Engineer: Which surface of the target does this nanobody cover?

Analyst: It covers a helical face of a DUF6966 domain-containing protein from Enterobacterales, where hydrophobic side chains lie among acidic and basic ones. Every structure and binding outcome here is computed rather than measured.

Engineer: The target sequence is: MAAAMINEVKRVLKEVINLLLDNGELPWARYFDKCLRQLDDDYHEGIYNIRTAYGGMGSFNDLVLHSNGHALIKENQRLEQLRKELYKVTS

The starting nanobody, numbered sequentially rather than by an antibody scheme, is: EVQLVESGGGLVQPGGSLRLSCAASGFTFSRYTMSWVRQAPGKGLEWIGTIFYSGDTKYNPSLKSLVTISRDNSKNTLYLQMNSLRAEDTATYYCAAGRFFGGRSPLEELEYWGQGTTVTVSS

Computed backbone of the complex, before any changes:
């Protein structure tokens, strides 16, 4: 039960981190990588910190992936899918 | 083609110090988590430590006082400093890379491995 939930959160979080790394969003990739590591040490604190990313202006919810000053269509569609999925699996 | 090439191994006296290097190519070094792993003769792999692309480090608790891991992203190079070396530190030392740290199984997420450099600690 608990192990299956942690594995599902980790799977989605890794997809988020990969997308962020592949698109040069190092600060958010670093933030979520720390959360990923924390899930093994203190699951509830890891979940709390993941969910904190969704709060307020300038948060993860406001993130738009760019290249050369232009928003990336496919990458941002994927980001939106992952944002929703990550929110769901951490609920 | 991804390459990890360790160097700096050799013969060293007990109590001595040694610095190993790992030159990386074929991937974006600054976006990867890097690890050092060793294998003593006749033994299994032993995780030494990991340095994240953020610069954070984690160490095997049994080795933490003896080793320091650092990286220089401008040179695509990973380093391992070892001090107060003992005969039991004789091993082949490997550089390894992965996007993620395995947590409870530090070796599990490692994608690329070097060929190793041999350290012999002997009088």
């Amino acid at each position: 039960m608990a192990a299956a939930m942690i594995n599902e959160v980790k799977r989605v979080l890794k997809e988020v981190i990969n997308l962020l790394l592949d698109n040069g969003e190092l600060p958010w990739a670093r933030y979520f990588d720390k959360c990923l590591r924390q899930l093994d040490d203190d699951y509830h604190e890891g979940i709390y910190n993941i969910r904190t990313a969704y709060g307020g202006m300038g948060s993860f919810n406001d993130l738009v992936l760019h290249s050369n000053g232009h928003a990336l269509i496919k990458e941002n569609q994927r980001l939106e899918q992952l944002r929703k999925e990550l929110y769901k699996v951490t609920s | 083609e991804v390459q990890l090439v360790e160097s700096g191994g050799g013969l060293v006296q007990p109590g001595g110090s040694l610095r190993l290097s790992c030159a990386a190519s074929g991937f974006t070094f600054s976006r990867y988590t890097m690890s050092w792993v060793r294998q003593a003769p006749g033994k299994g792999l032993e995780w030494i430590g990991t340095i994240f692309y953020s610069g954070d480090t984690k160490y095997n608790p049994s080795l933490k006082s003896l080793v320091t891991i650092s990286r220089d992203n401008s040179k695509n190079t990973l380093y391992l400093q070892m001090n107060s070396l003992r005969a039991e530190d004789t091993a082949t030392y490997y550089c390894a890379a992965g996007r993620f740290f395995g947590g409870r199984s530090p070796l599990e997420e490692l994608e690329y491995w070097g060929q190793g450099t041999t350290v012999t600690v002997s009088s």

What does Gly102Tyr do in the binder's CDR3?

Analyst: Gly102 has no lasting contact with the target. The mutation is predicted to be harmful, and the complex cannot be modelled reliably. The loop may lack room for a ring. The starting design remains the current lead.

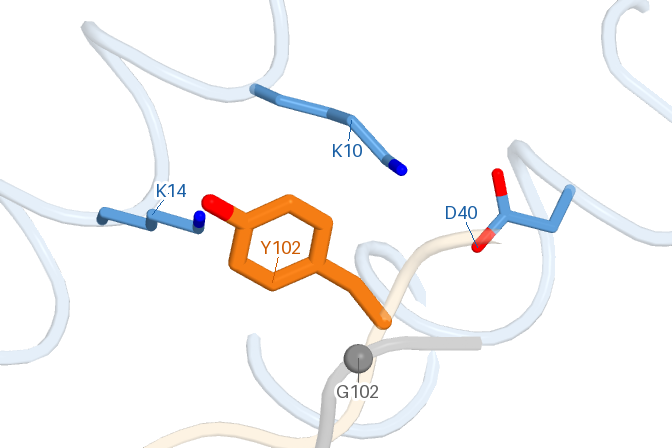
Gly102Tyr is overlaid on the earlier pose, with the old residue gray, the new one orange, and target Lys10, Lys14 and Asp40 blue. In every panel, a dashed line is a polar contact in that particular model; only those that persist from model to model count as bonds in the text.

Engineer: What about Tyr53Phe in CDR2?

Analyst: Tyr53 rests against target Leu21, Arg30 and Asp33 and hydrogen-bonds to the backbone of Ala29. This design is predicted to bind far better and becomes the current lead. Phenylalanine gives up the hydrogen bond but adds packing against target Leu26 and Ala29. This largely nonpolar spot probably suits a ring with no hydroxyl to bury.

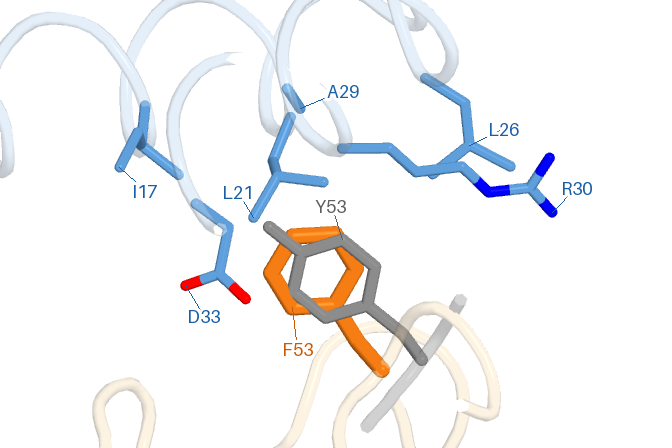
Tyr53Phe is shown with target Leu21, Leu26, Ala29, Arg30 and Asp33.

Engineer: And Ser54Gln, next door?

Analyst: Ser54 lies against target Arg30. The calculation disfavors the mutation. Glutamine keeps that contact and hydrogen-bonds to target Asp33, but binder Phe53 loses Leu26, and binder Arg31 loses the salt bridge to Asp22 that it has in the current lead. The longer side chain may shift its neighbors.

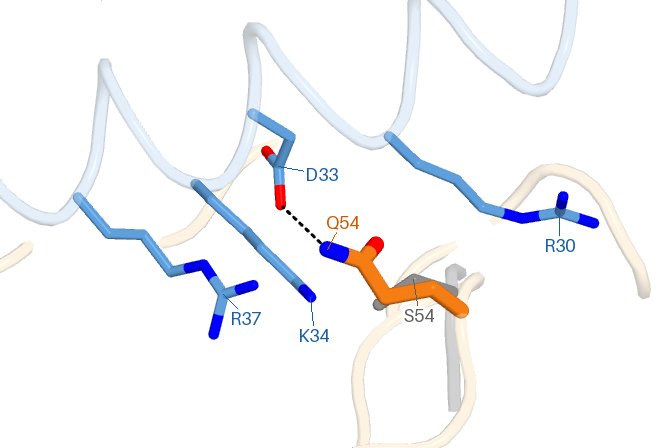
Ser54Gln is shown with target Arg30, Asp33, Lys34 and Arg37.

Engineer: How does Gly102Ser fare?

Analyst: The glycine has no regular partner, and replacing it with serine is predicted to be harmless, with no clear gain. Serine just grazes target Lys10 and Asp40, apparently fitting where tyrosine does not. The current lead stays.

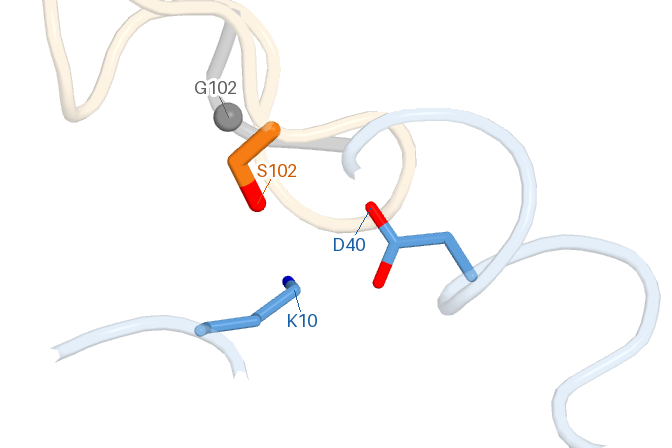
Gly102Ser is shown with target Lys10 and Asp40.

Engineer: What happens with Gly103Leu?

Analyst: Gly103 only brushes target Asp40. The design is predicted to bind worse. Leucine scarcely reaches target Asp40 and Asp41, while binder Arg31 loses Asp22 and binder Phe53 loses Leu26. A bulky hydrophobic group probably has little to offer this acidic patch.

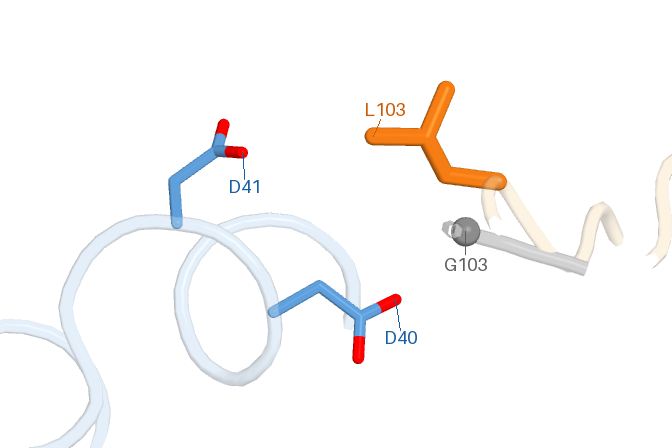
Gly103Leu appears beside target Asp40 and Asp41.

Engineer: And Arg99Val, also in CDR3?

Analyst: Arg99 hydrogen-bonds to target Asn18 and forms a salt bridge with Asp22. Valine is strongly disfavored by the calculation, and no dependable binding arrangement emerges. It presumably lacks both the reach and the charge to serve those partners.

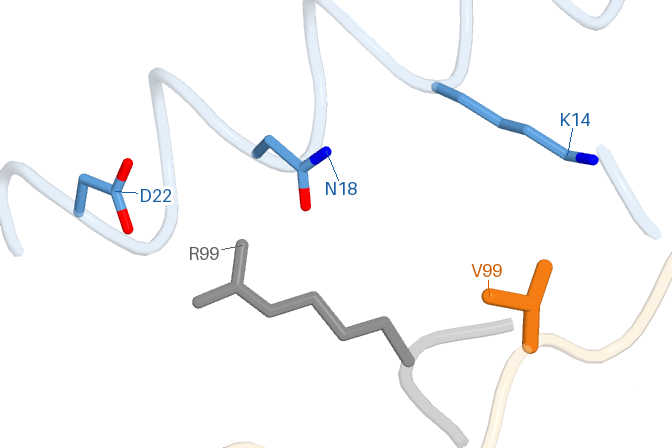
Arg99Val is overlaid on the earlier pose near target Lys14, Asn18 and Asp22.

Engineer: What does Lys58Ser do in CDR2?

Analyst: Lys58 makes only glancing contact with target Asp41. The mutation is predicted to be harmful. Serine finds no consistent partner, and binder Arg99 loses its hydrogen bond to Asn18. The lysine may supply a useful attraction to the aspartate even at a distance.

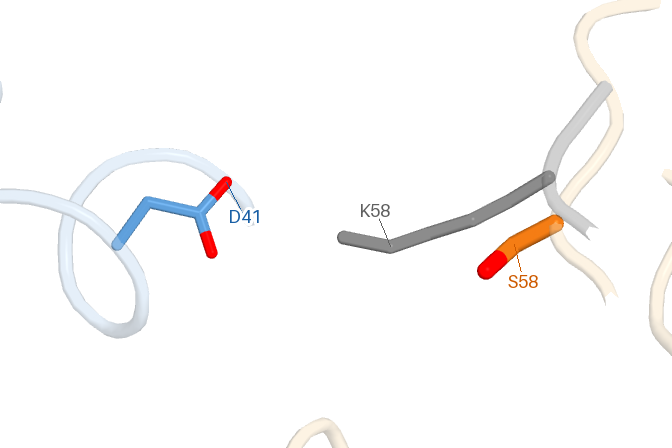
Lys58Ser is shown with target Asp41.

Engineer: How about Arg31Tyr + Phe53Tyr + Gly103Tyr?

Analyst: Arg31, in CDR1, contacts target Leu21 and pairs with Asp22. Phe53 sits among Leu21, Leu26, Ala29, Arg30 and Asp33, and Gly103 skims Asp40. The combination is predicted to bind worse. Tyr31 packs against target Leu21 and Leu26 without the salt bridge, Tyr53 regains its bond to the Ala29 backbone, and Tyr103 leans on Asp40. Binder Arg99 gains Leu21, while binder Ser54 loses Arg30. Restoring the hydroxyl at 53 is a likely cost, given the earlier comparison, but the other mutations' shares are unknown.

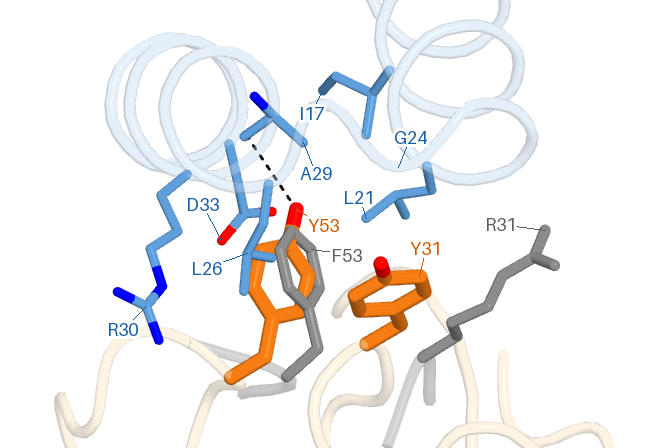
Phe53Tyr and Arg31Tyr are shown with target Leu21, Leu26, Ala29, Arg30 and Asp33.

Engineer: And Phe52Glu + Asp56Tyr + Glu109Ala?

Analyst: In CDR2, Phe52 lies against target Arg37 and Asp56 forms a salt bridge with it. Glu109, in CDR3, pairs with target Lys14. The calculation heavily disfavors this design and cannot place it with confidence. Removing two salt bridges and an aromatic contact together may be too much, though no one mutation can be blamed.

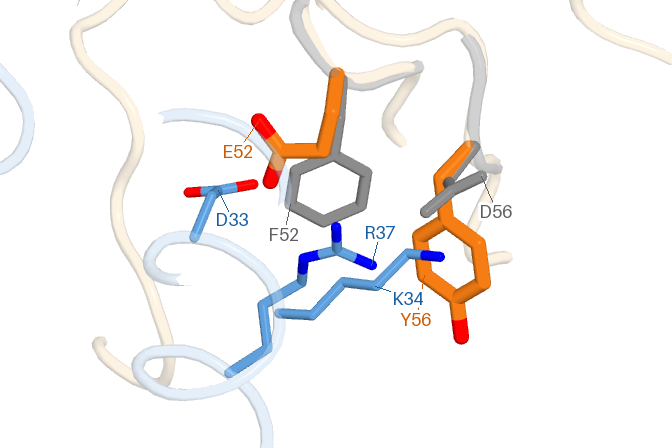
Asp56Tyr and Phe52Glu are overlaid on the earlier pose near target Asp33, Lys34 and Arg37.

Engineer: What about Phe52Asp alone?

Analyst: It removes the ring that meets target Arg37, and predicted binding is far worse. Asp52 ends up close to target Asp33, so repulsion is a likely cause. Binder Ser54, Arg99 and Phe101 pick up contacts, but Arg31 loses target Asp22 and Phe53 loses target Leu26.

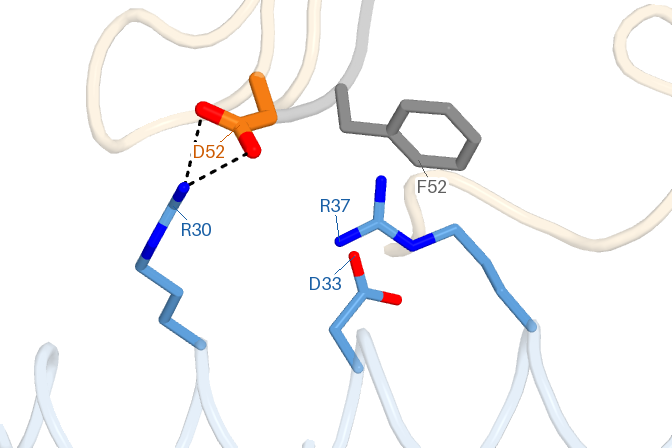
Phe52Asp is shown with target Arg30, Asp33 and Arg37.

Engineer: How does Arg99Thr compare with the current lead?

Analyst: It replaces the arginine that bonds to target Asn18 and Asp22, and is predicted to be very harmful. The binder's placement is uncertain. Threonine is polar but, like valine, short and uncharged, which suggests that polarity alone is not enough here.

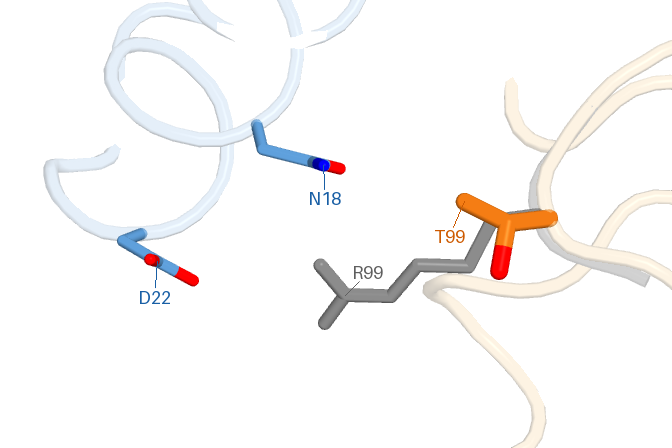
Arg99Thr is shown with target Asn18 and Asp22.

Engineer: What comes of Arg31Asn + Gly102Ser + Gly103Ser?

Analyst: Arg31 touches target Leu21 and pairs with Asp22, Gly102 has no stable contact, and Gly103 brushes Asp40. The calculation favors this design, so all three mutations join Phe53 in the current lead. Asn31 keeps only Leu21, Ser102 grazes Lys10 and Asp40, and Ser103 makes a backbone hydrogen bond with Asp40. Binder Arg99 gains packing against Leu21 and binder Arg104 against Asp40, though Phe53 loses Leu26. A closer fit around target Asp40 may explain the gain. Gly102Ser alone is neutral, and neither of the others is isolated.

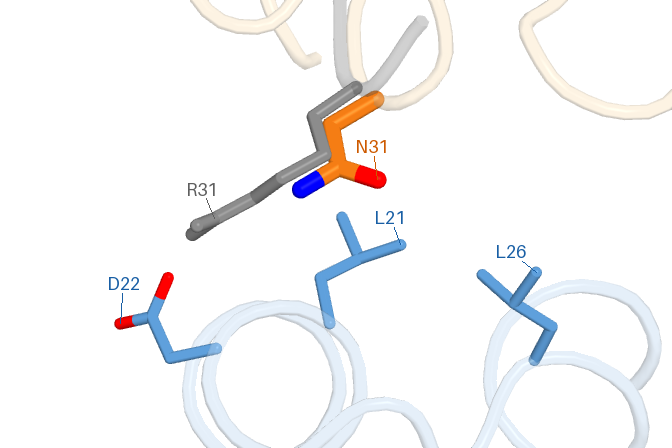
Arg31Asn is shown with target Leu21, Asp22 and Leu26.

Engineer: And Asn31Val + Phe52Tyr + Phe100Glu?

Analyst: Asn31 touches target Leu21 and Phe52 touches Arg37, while Phe100 in CDR3 nestles among Lys14, Ile17, Asn18 and Leu36. The design is predicted to bind much worse, with no trustworthy model of the complex. Putting a charge against Ile17 and Leu36 is a plausible cause, but the three effects cannot be separated.

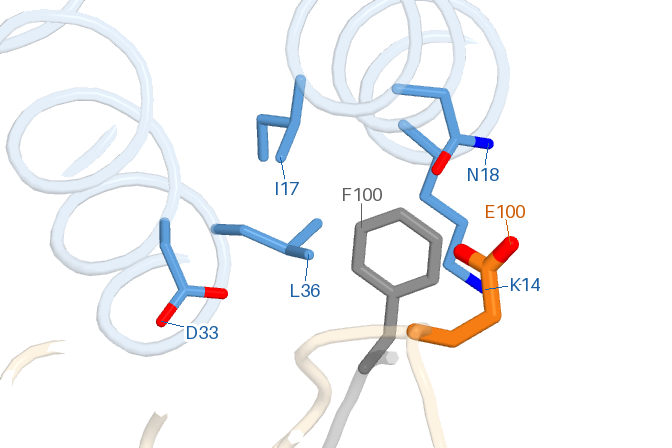
Phe100Glu is overlaid on the earlier pose among target Lys14, Ile17, Asn18 and Leu36.

Engineer: What does Thr33His do in CDR1?

Analyst: Binder Thr33 makes no persistent contact with the target. The mutation is predicted to be helpful and is carried into the current lead. Histidine hydrogen-bonds to the target's Asp33, probably because it spans a gap that threonine cannot. Target Arg37 also gains packing from binder Phe101 and loses its salt bridge with binder Asp56.

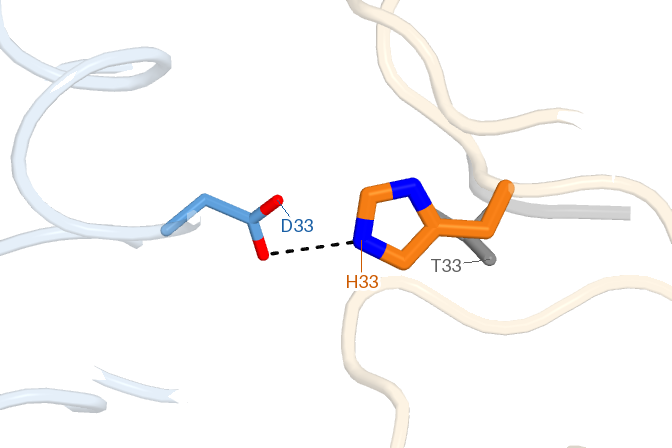
Binder mutation Thr33His is shown with target Asp33.

Engineer: How about Phe100Arg?

Analyst: The ring sits against target Lys14, Ile17, Asn18 and Leu36. Arginine is strongly disfavored by the calculation, which finds no convincing way to seat the binder. This partly hydrophobic site probably tolerates charge poorly, consistent with the design containing Glu100.

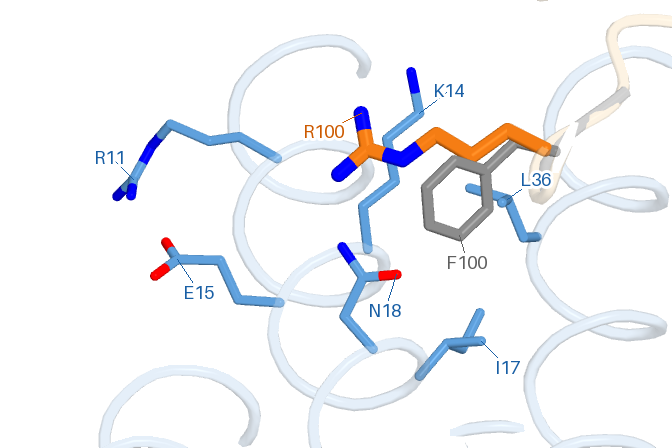
Phe100Arg is overlaid on the earlier pose among target Lys14, Ile17, Asn18 and Leu36.

Engineer: And Arg104Ile in CDR3?

Analyst: Arg104 lies against target Asp40 and forms a salt bridge with it. The swap is predicted to be harmless but no improvement, so the current lead keeps arginine. Isoleucine preserves the packing, suggesting that this salt bridge adds little.

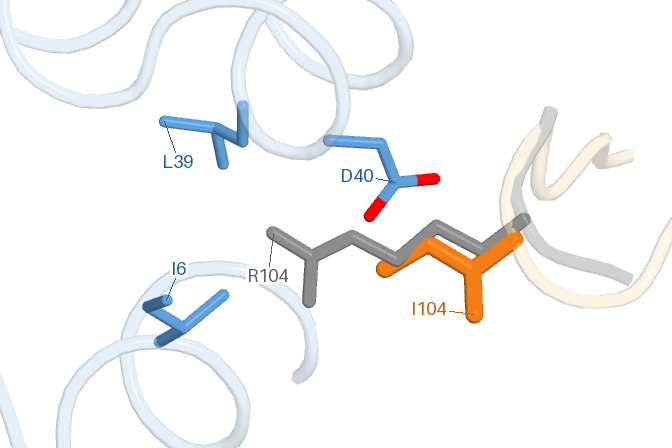
Arg104Ile is shown with target Ile6, Leu39 and Asp40.

Engineer: What does Phe52Asp do in the current lead?

Analyst: Phe52 still rests on target Arg37. The design is predicted to bind worse, though the drop is smaller than before. Asp52 now packs against Arg37 and forms a salt bridge with it, which may partly offset its closeness to target Asp33. Binder Phe101 loses Arg37, and binder Ser103 loses hydrogen bonds to Asp40 and Asp41.

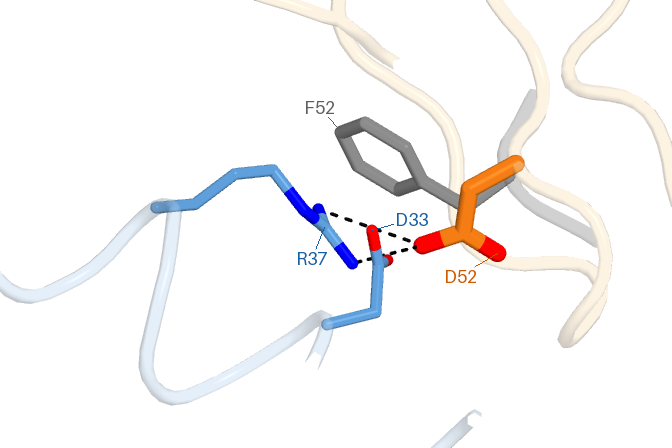
Phe52Asp is shown with target Asp33 and Arg37.

Engineer: Which design comes out best overall?

Analyst: The one carrying Arg31Asn + Thr33His + Tyr53Phe + Gly102Ser + Gly103Ser. It is predicted to bind far better than the start, with a confidently modelled interface. Its sequence is: EVQLVESGGGLVQPGGSLRLSCAASGFTFSNYHMSWVRQAPGKGLEWIGTIFFSGDTKYNPSLKSLVTISRDNSKNTLYLQMNSLRAEDTATYYCAAGRFFSSRSPLEELEYWGQGTTVTVSS

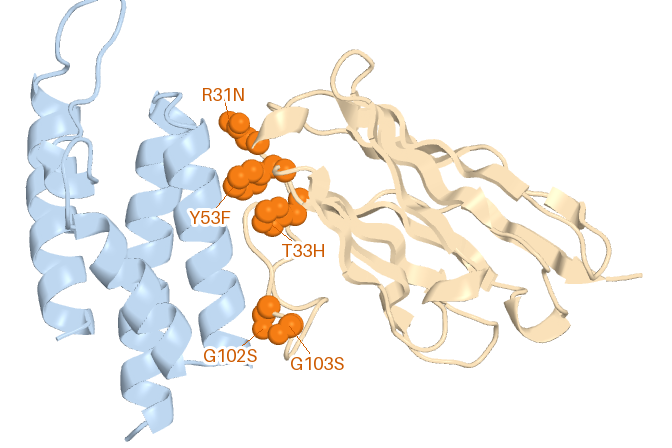
The whole complex shows the target in pale blue and the binder in pale orange, with side chains that differ from the start as orange spheres.

Engineer: So what does this target want from a binder?

Analyst: The predictions favor phenylalanine at three binder positions: 53 against the target patch around Leu21 and Ala29, 100 against Ile17 and Leu36, and 52 against Arg37. They also favor a long, positive side chain at 99 to reach Asn18 and Asp22, histidine at 33 to bond with the target's Asp33, and lysine at 58. Small polar residues at 102 and 103 suit the surface around Asp40 and Asp41, although their benefit appears only as a set with Asn31. Binder Glu109 pairs with Lys14, but its own contribution is not isolated.

The predictions argue against a hydroxyl on the ring at 53, an acid at 52, charge at 100, short side chains at 99, and bulk at 102 or 103. Salt bridges from binder positions 31, 56 and 104 appear dispensable, so the calculation favors protecting the aromatic packing and Arg99 first.